Biochemist: Which surface does the nanobody cover on our target, the Rho termination factor-like N-terminal domain-containing protein from Calditrichota?

The target sequence is MAEYTFAELKKKNVSQLRAIAKEVGIDGSSQMNKEHVLEKICQTLHIDMHVHHEVVGVDKAAIKKQIRELKKERDQYLQDKKPEELRRVRRRIKKLKNKLRSATV

The starting nanobody is QVQLVESGGGLVQAGGSLRLSCAASGYTSSILVVGWYRQAPGKERELVAGILIRSGTLYYADSVKGRFTISRDNAKNTVYLQMNSLKPEDTAVYYCAAILSGGGGRHYWGQGTQVTVSS

Here is the predicted structure of the unmutated complex.
Amino acid sequence: MAEYTFAELKKKNVSQLRAIAKEVGIDGSSQMNKEHVLEKICQTLHIDMHVHHEVVGVDKAAIKKQIRELKKERDQYLQDKKPEELRRVRRRIKKLKNKLRSATV
Amino acid sequence: QVQLVESGGGLVQAGGSLRLSCAASGYTSSILVVGWYRQAPGKERELVAGILIRSGTLYYADSVKGRFTISRDNAKNTVYLQMNSLKPEDTAVYYCAAILSGGGGRHYWGQGTQVTVSS
Repeated sequence: MAEYTFAELKKKNVSQLRAIAKEVGIDGSSQMNKEHVLEKICQTLHIDMHVHHEVVGVDKAAIKKQIRELKKERDQYLQDKKPEELRRVRRRIKKLKNKLRSATV
Repeated sequence: QVQLVESGGGLVQAGGSLRLSCAASGYTSSILVVGWYRQAPGKERELVAGILIRSGTLYYADSVKGRFTISRDNAKNTVYLQMNSLKPEDTAVYYCAAILSGGGGRHYWGQGTQVTVSS
């Protein structure tokens, strides 16, 4: 019995993806490259393919979310007077901010 | 035309199990895909598990793989979703949907059944 997740679907070659596309009723998949047919399958089936993935570059929205979460931790460590944890989380925030700044250019 | 009727939803404690049923009637011979979808408040509807009728190939969302099992009873035109080790994050309205041959990718939706997982 064949089973897959999105991660496994993503690893399939274009021939395999075209077979799946035909099976789910997508027309014209023979004219699509791998990325197109994968995208069409996910659109047709409502599979979320845009989670925090490194497709081409840096996912700015994911980085911004990580910074927001880390700032909450930072504020908690400040309130709880945990200076080593505070230093560590501040370093992580700085690294993410630098990464975000580099991706903007 | 196809009709889909879901059943089996309800309230369950975290760690518990539920089994959803989706009974199909009408033009069932043209069904290509049957899927279970869920929609939590403020979120988009997402495919949780699906079965490709011709090949029998199964799909699972990464978040439910190993906990949920989709199966089919061809004699009854019924598809099941066994949901084990339920988490509060699984709380949603669960929909059964079918994609038919010649439908242009259109889903035929059931009415939905509420699954609520409490702590």

Structural biologist: It covers the target's N-terminal strand and the helix ends and loops around Val24 and Leu45. The binder's CDR2 pairs with that strand, backbone to backbone, while its framework meets target Leu45, His46 and Ile47. All structures and outcomes here are computed, not measured.

Biochemist: How would Leu32→Asn in the binder change the interaction?

Structural biologist: It is predicted to weaken it. Leu32, in CDR1, only grazes target Glu23, Val24 and Gly25, yet the mutant cannot be placed reliably. Such light contacts don't explain the loss.

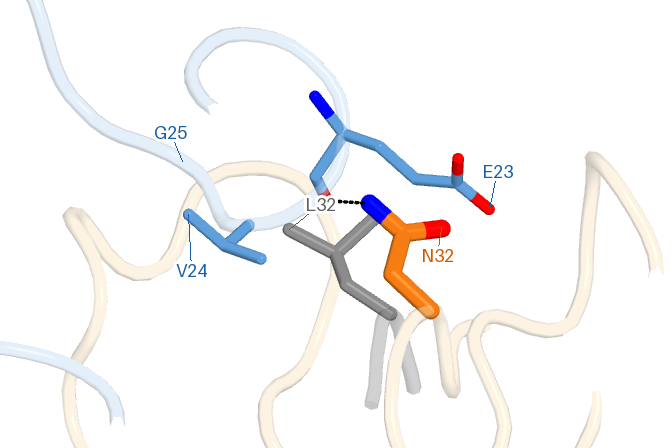
Leu32→Asn beside target Glu23, Val24 and Gly25, with the old side chain gray, the new one orange and target residues blue. Each close-up shows one of several predicted models, with close polar atoms joined by dashes; the text follows the consensus of the predictions, so the two can differ.

Biochemist: Tell me whether Tyr59→Glu affects binding.

Structural biologist: It seems to: predicted binding weakens greatly. Tyr59, in CDR2, rests against target Tyr4, Thr5 and Ile47, and with glutamate no dependable pose emerges. Burying a charge in this largely nonpolar patch is probably costly.

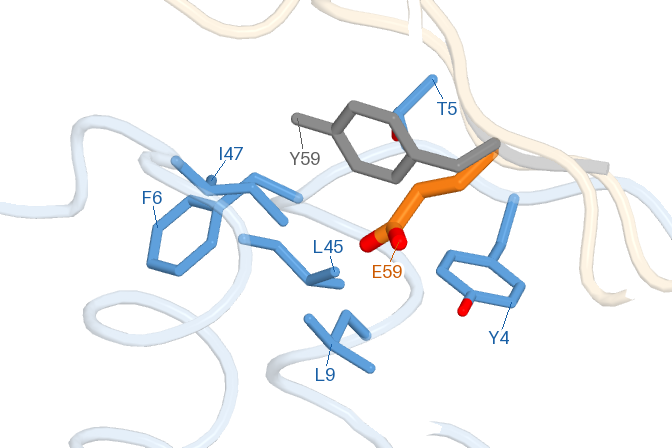
Tyr59→Glu, overlaid on the earlier pose, near target Tyr4, Thr5 and Ile47.

Biochemist: Is the Ser55→Ala mutant worth pursuing?

Structural biologist: No, it is expected to bind worse. Ser55, in CDR2, hydrogen-bonds to target Glu23 through both backbone and side chain. Alanine lacks the hydroxyl, which may be why the mutant's placement becomes uncertain.

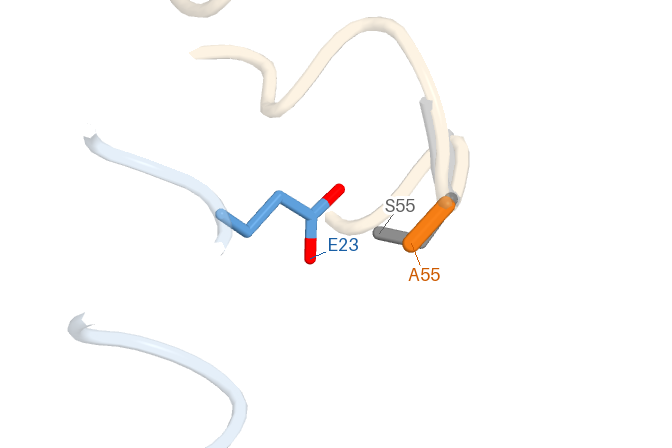
Ser55→Ala, overlaid on the earlier pose, beside target Glu23.

Biochemist: Does Tyr59→Phe with Gly105→Thr compromise recognition?

Structural biologist: No, predicted recognition improves, making this the best design so far. Phe59 keeps target Tyr4 and trades Thr5 and Ile47 for Ile20. In CDR3, Thr105 meets target Ile26 and Thr44, where glycine has no stable contact. Binder Tyr60 also gains a backbone hydrogen bond with target Phe6, extending the strand pairing. Either substitution could be responsible, and both carry forward.

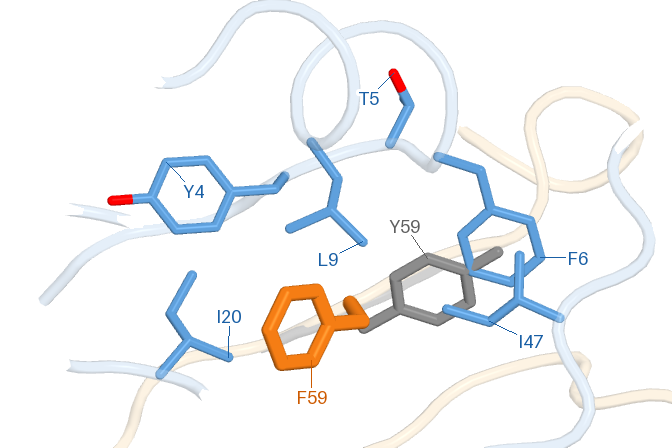
Tyr59→Phe among target Tyr4, Phe6 and Ile20.

Biochemist: How would Thr57→Tyr with Gly104→Ala change the interaction?

Structural biologist: It would weaken it sharply, by prediction. Tyr57 touches target Ala2 and Tyr4 as threonine does, while Ala104 loses glycine's faint contact with target Gly25. The binder's new contacts with target Phe6, Ile20 and Ile26 disappear, suggesting that added bulk at either position shifts its seating.

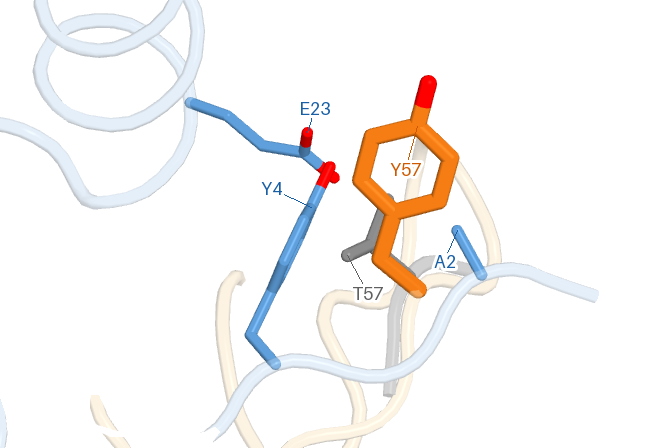
Thr57→Tyr near target Ala2, Tyr4 and Glu23.

Biochemist: Tell me whether Ser55→Asn with Leu58→Phe affects binding.

Structural biologist: Apparently so: modelled binding weakens. Phe58 preserves leucine's packing and strand pairing, but Asn55 loses serine's hydrogen bonds to target Glu23, and framework Tyr37 lets go of target Leu45. Given the alanine result, losing serine is the likelier cause.

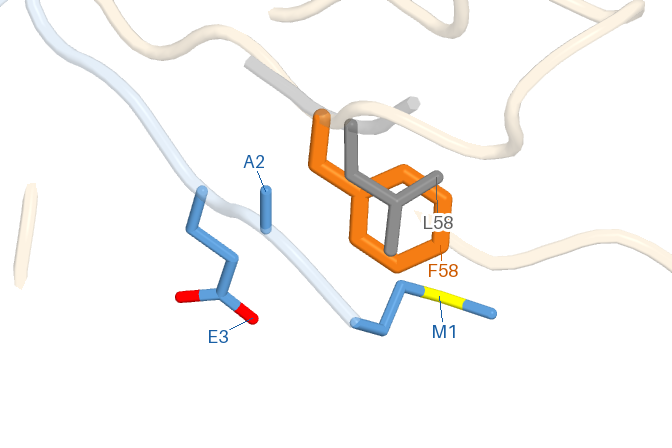
Leu58→Phe beside target Met1, Ala2 and Glu3.

Biochemist: Is Leu52→Lys with Phe59→Met worth pursuing?

Structural biologist: No, it is predicted to bind far worse. Leu52 lies against target Glu23, and Phe59 against target Tyr4 and Ile20, but the mutant has no convincing pose. Lysine might seem a partner for glutamate, yet shedding its water can cost more than a salt bridge repays. This pair alone cannot assign blame.

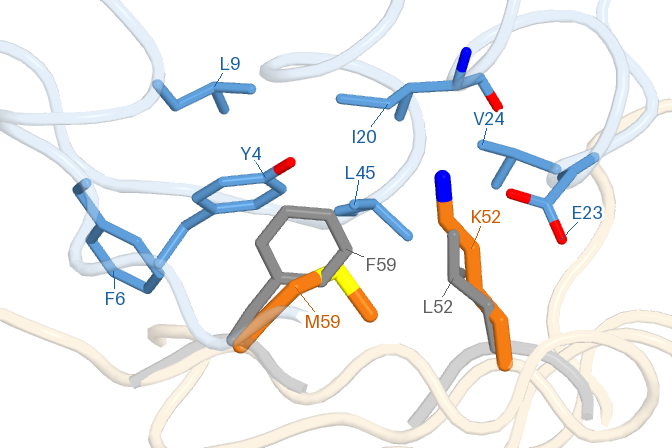
Leu52→Lys and Phe59→Met, overlaid on the earlier pose, near target Tyr4, Ile20 and Glu23.

Biochemist: Does Leu58→Ile with Phe59→Tyr compromise recognition?

Structural biologist: Yes, computed recognition suffers. Ile58 keeps leucine's contacts. Tyr59 leaves target Ile20 for Thr5, Leu9 and Ile47, and binder Tyr60 loses its bond to target Phe6. The restored hydroxyl may hinder the longer strand pairing, though isoleucine could contribute.

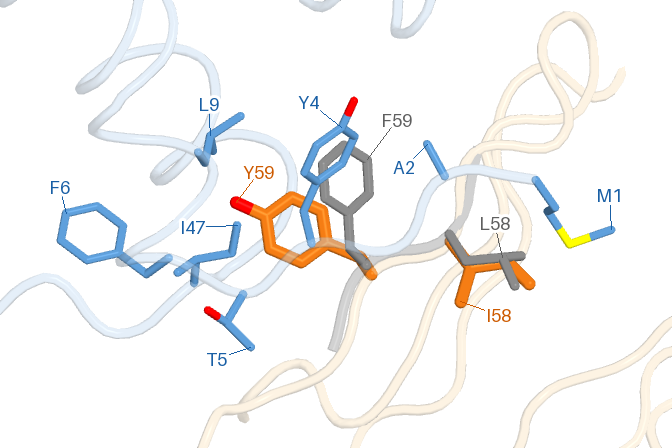
Leu58→Ile and Phe59→Tyr near target Met1, Tyr4, Thr5 and Ile47.

Biochemist: How would Leu32→Phe change the interaction?

Structural biologist: It is expected to weaken it. The ring presses on target Glu23, Val24 and Gly25, which leucine only skims. However, binder Leu47 loses its backbone bond with target His46, and Thr105 leaves target Ile26. Closer packing here seems to cost contacts elsewhere.

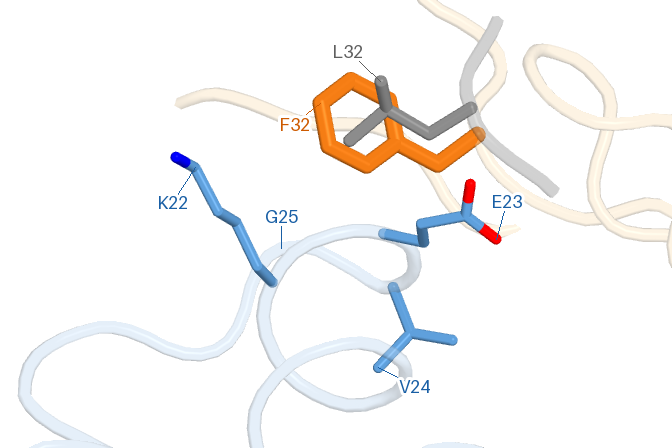
Leu32→Phe beside target Glu23, Val24 and Gly25.

Biochemist: Tell me whether Phe59→Met alone affects binding.

Structural biologist: It seems to: predicted binding improves, and this becomes the best design so far. Met59 retains target Tyr4 and reaches Leu45 instead of Ile20, so a flexible nonpolar chain may fit better than a ring. That also implicates Leu52→Lys in the earlier pair's loss.

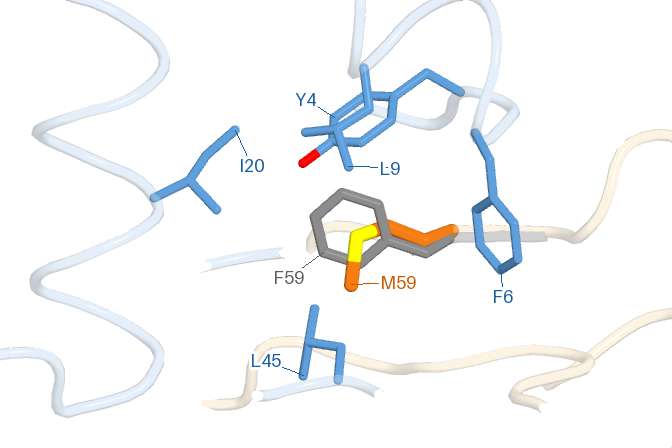
Phe59→Met among target Tyr4, Ile20 and Leu45.

Biochemist: Is Val33→Lys with Thr57→Leu worth pursuing?

Structural biologist: No, its modelled binding is much worse. Both positions keep their contacts, with Lys33 in CDR1 adding target Leu45 and Leu57 adding Ile20. But Met59 leaves target Tyr4, and binder Lys65 loses a salt bridge with target Glu3. A charge against nonpolar Val24 and Leu45 on the target may be to blame, as may crowding at binder position 57.

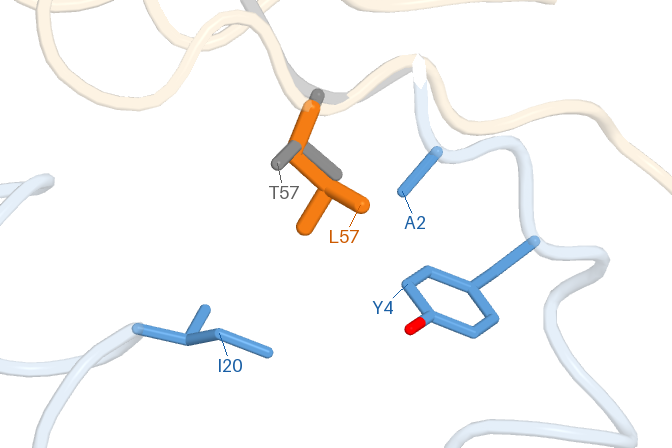
Thr57→Leu near target Ala2, Tyr4 and Ile20.

Biochemist: Does Val33→Phe with Gly56→Glu compromise recognition?

Structural biologist: No, recognition is predicted to improve, and both substitutions join the best design so far. Phe33 spans target Val24 and Leu45, whereas valine reaches only Val24, and binder Leu52 gains target Ile20. Glu56, like glycine, hardly meets target Met1 and Ala2. The added hydrophobic cover is a plausible cause, but neither substitution is tested alone.

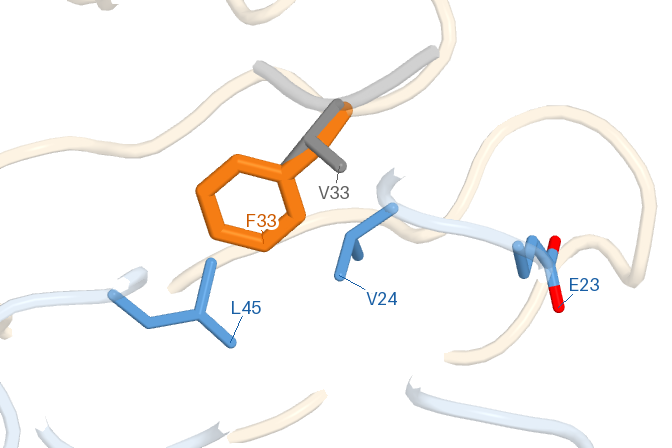
Val33→Phe beside target Glu23, Val24 and Leu45.

Biochemist: How would Ile53→Leu with Leu58→Gly change the interaction?

Structural biologist: It likely wouldn't change predicted binding, so neither is kept. Either residue at 53 just brushes target Glu23. Gly58 gives up packing against target Met1 and Glu3 but keeps the backbone bonds to Ala2 and Tyr4, while binder Ile51 picks up Met1. Position 58 seems to matter mainly for its backbone.

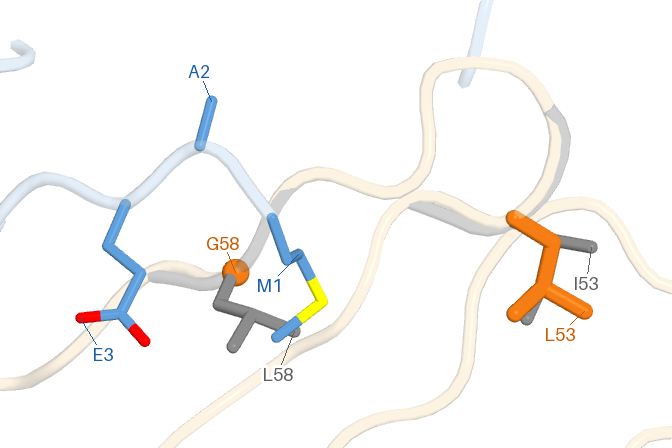
Leu58→Gly and Ile53→Leu with target Met1, Ala2 and Glu3.

Biochemist: Tell me whether Glu56→Gly with Met59→Tyr affects binding.

Structural biologist: It appears to: computed binding falls steeply. Position 56 stays peripheral. Tyr59 exchanges target Phe6 and Leu45 for Thr5 and Ile47, and binder Tyr60 again loses its bond to Phe6. That recurrence points toward tyrosine, without clearing the other substitution.

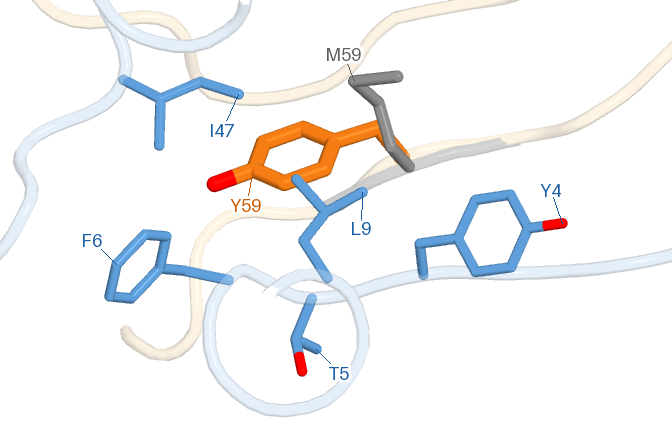
Met59→Tyr, with the old binder overlaid on the new pose, near target Tyr4, Thr5, Phe6 and Ile47.

Biochemist: Is Phe33→Leu with Arg54→Lys worth pursuing?

Structural biologist: Not for binding, which is predicted to stay about the same, so neither carries forward. Leu33 still covers target Val24 and Leu45, and Lys54 keeps arginine's packing and backbone bond to target Glu23. Similar chemistry apparently suffices.

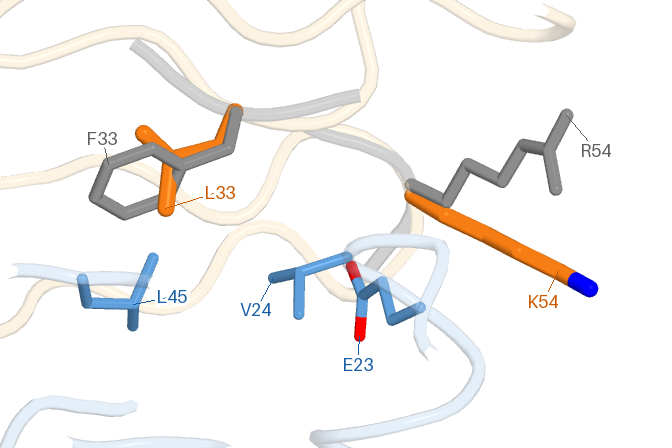
Phe33→Leu and Arg54→Lys near target Glu23, Val24 and Leu45.

Biochemist: Does Ile99→Pro with His107→Arg compromise recognition?

Structural biologist: Yes, modelled recognition weakens. In CDR3, Pro99 contacts target Thr44 instead of Val24. Arg107 hydrogen-bonds to the backbone of target Gln43 and Thr44, a region histidine scarcely reaches. However, binder Leu47 and Arg54 lose their bonds to target His46 and Glu23, and Leu52 leaves target Ile20, which may outweigh the gains.

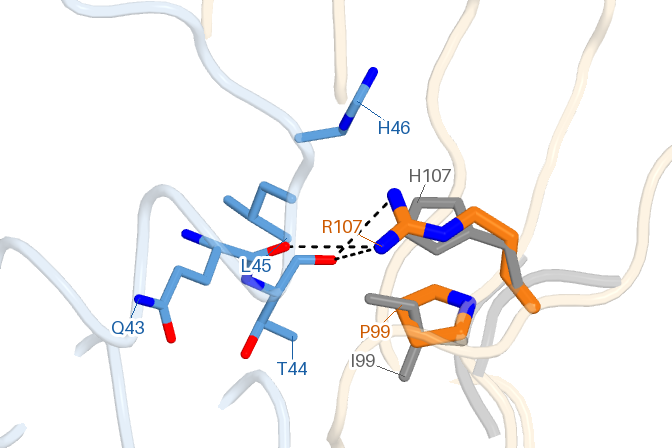
His107→Arg and Ile99→Pro, with the old binder overlaid on the new pose, near target Gln43, Thr44 and His46.

Biochemist: Which design is best overall?

Structural biologist: The one carrying Val33→Phe, Gly56→Glu, Tyr59→Met and Gly105→Thr. It is predicted to bind far better than the start, with a confidently modelled interface.

Its sequence is QVQLVESGGGLVQAGGSLRLSCAASGYTSSILFVGWYRQAPGKERELVAGILIRSETLMYADSVKGRFTISRDNAKNTVYLQMNSLKPEDTAVYYCAAILSGGGTRHYWGQGTQVTVSS

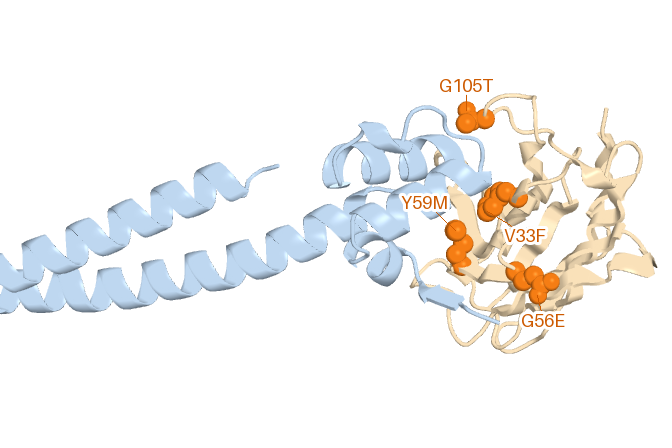
The final complex, with the target pale blue, the binder pale orange and side chains that differ from the start as orange spheres.

Biochemist: What does this target want from a binder?

Structural biologist: The predictions favor backbone pairing from binder positions 58 and 60 to target Ala2, Tyr4 and Phe6, with framework Tyr37 and Leu47 holding target Leu45 and His46. They prefer a nonpolar side chain at 59, methionine over phenylalanine, and serine at 55 for target Glu23. The best-predicted designs also put phenylalanine or leucine at 33 across target Val24 and Leu45, Leu52 against target Ile20, and Thr105 against target Ile26 and Thr44.

They disfavor glutamate and probably tyrosine at 59, and asparagine or phenylalanine in place of Leu32. Lysine at 33 or 52 and bulk at 57 also look harmful, though that evidence comes from paired substitutions.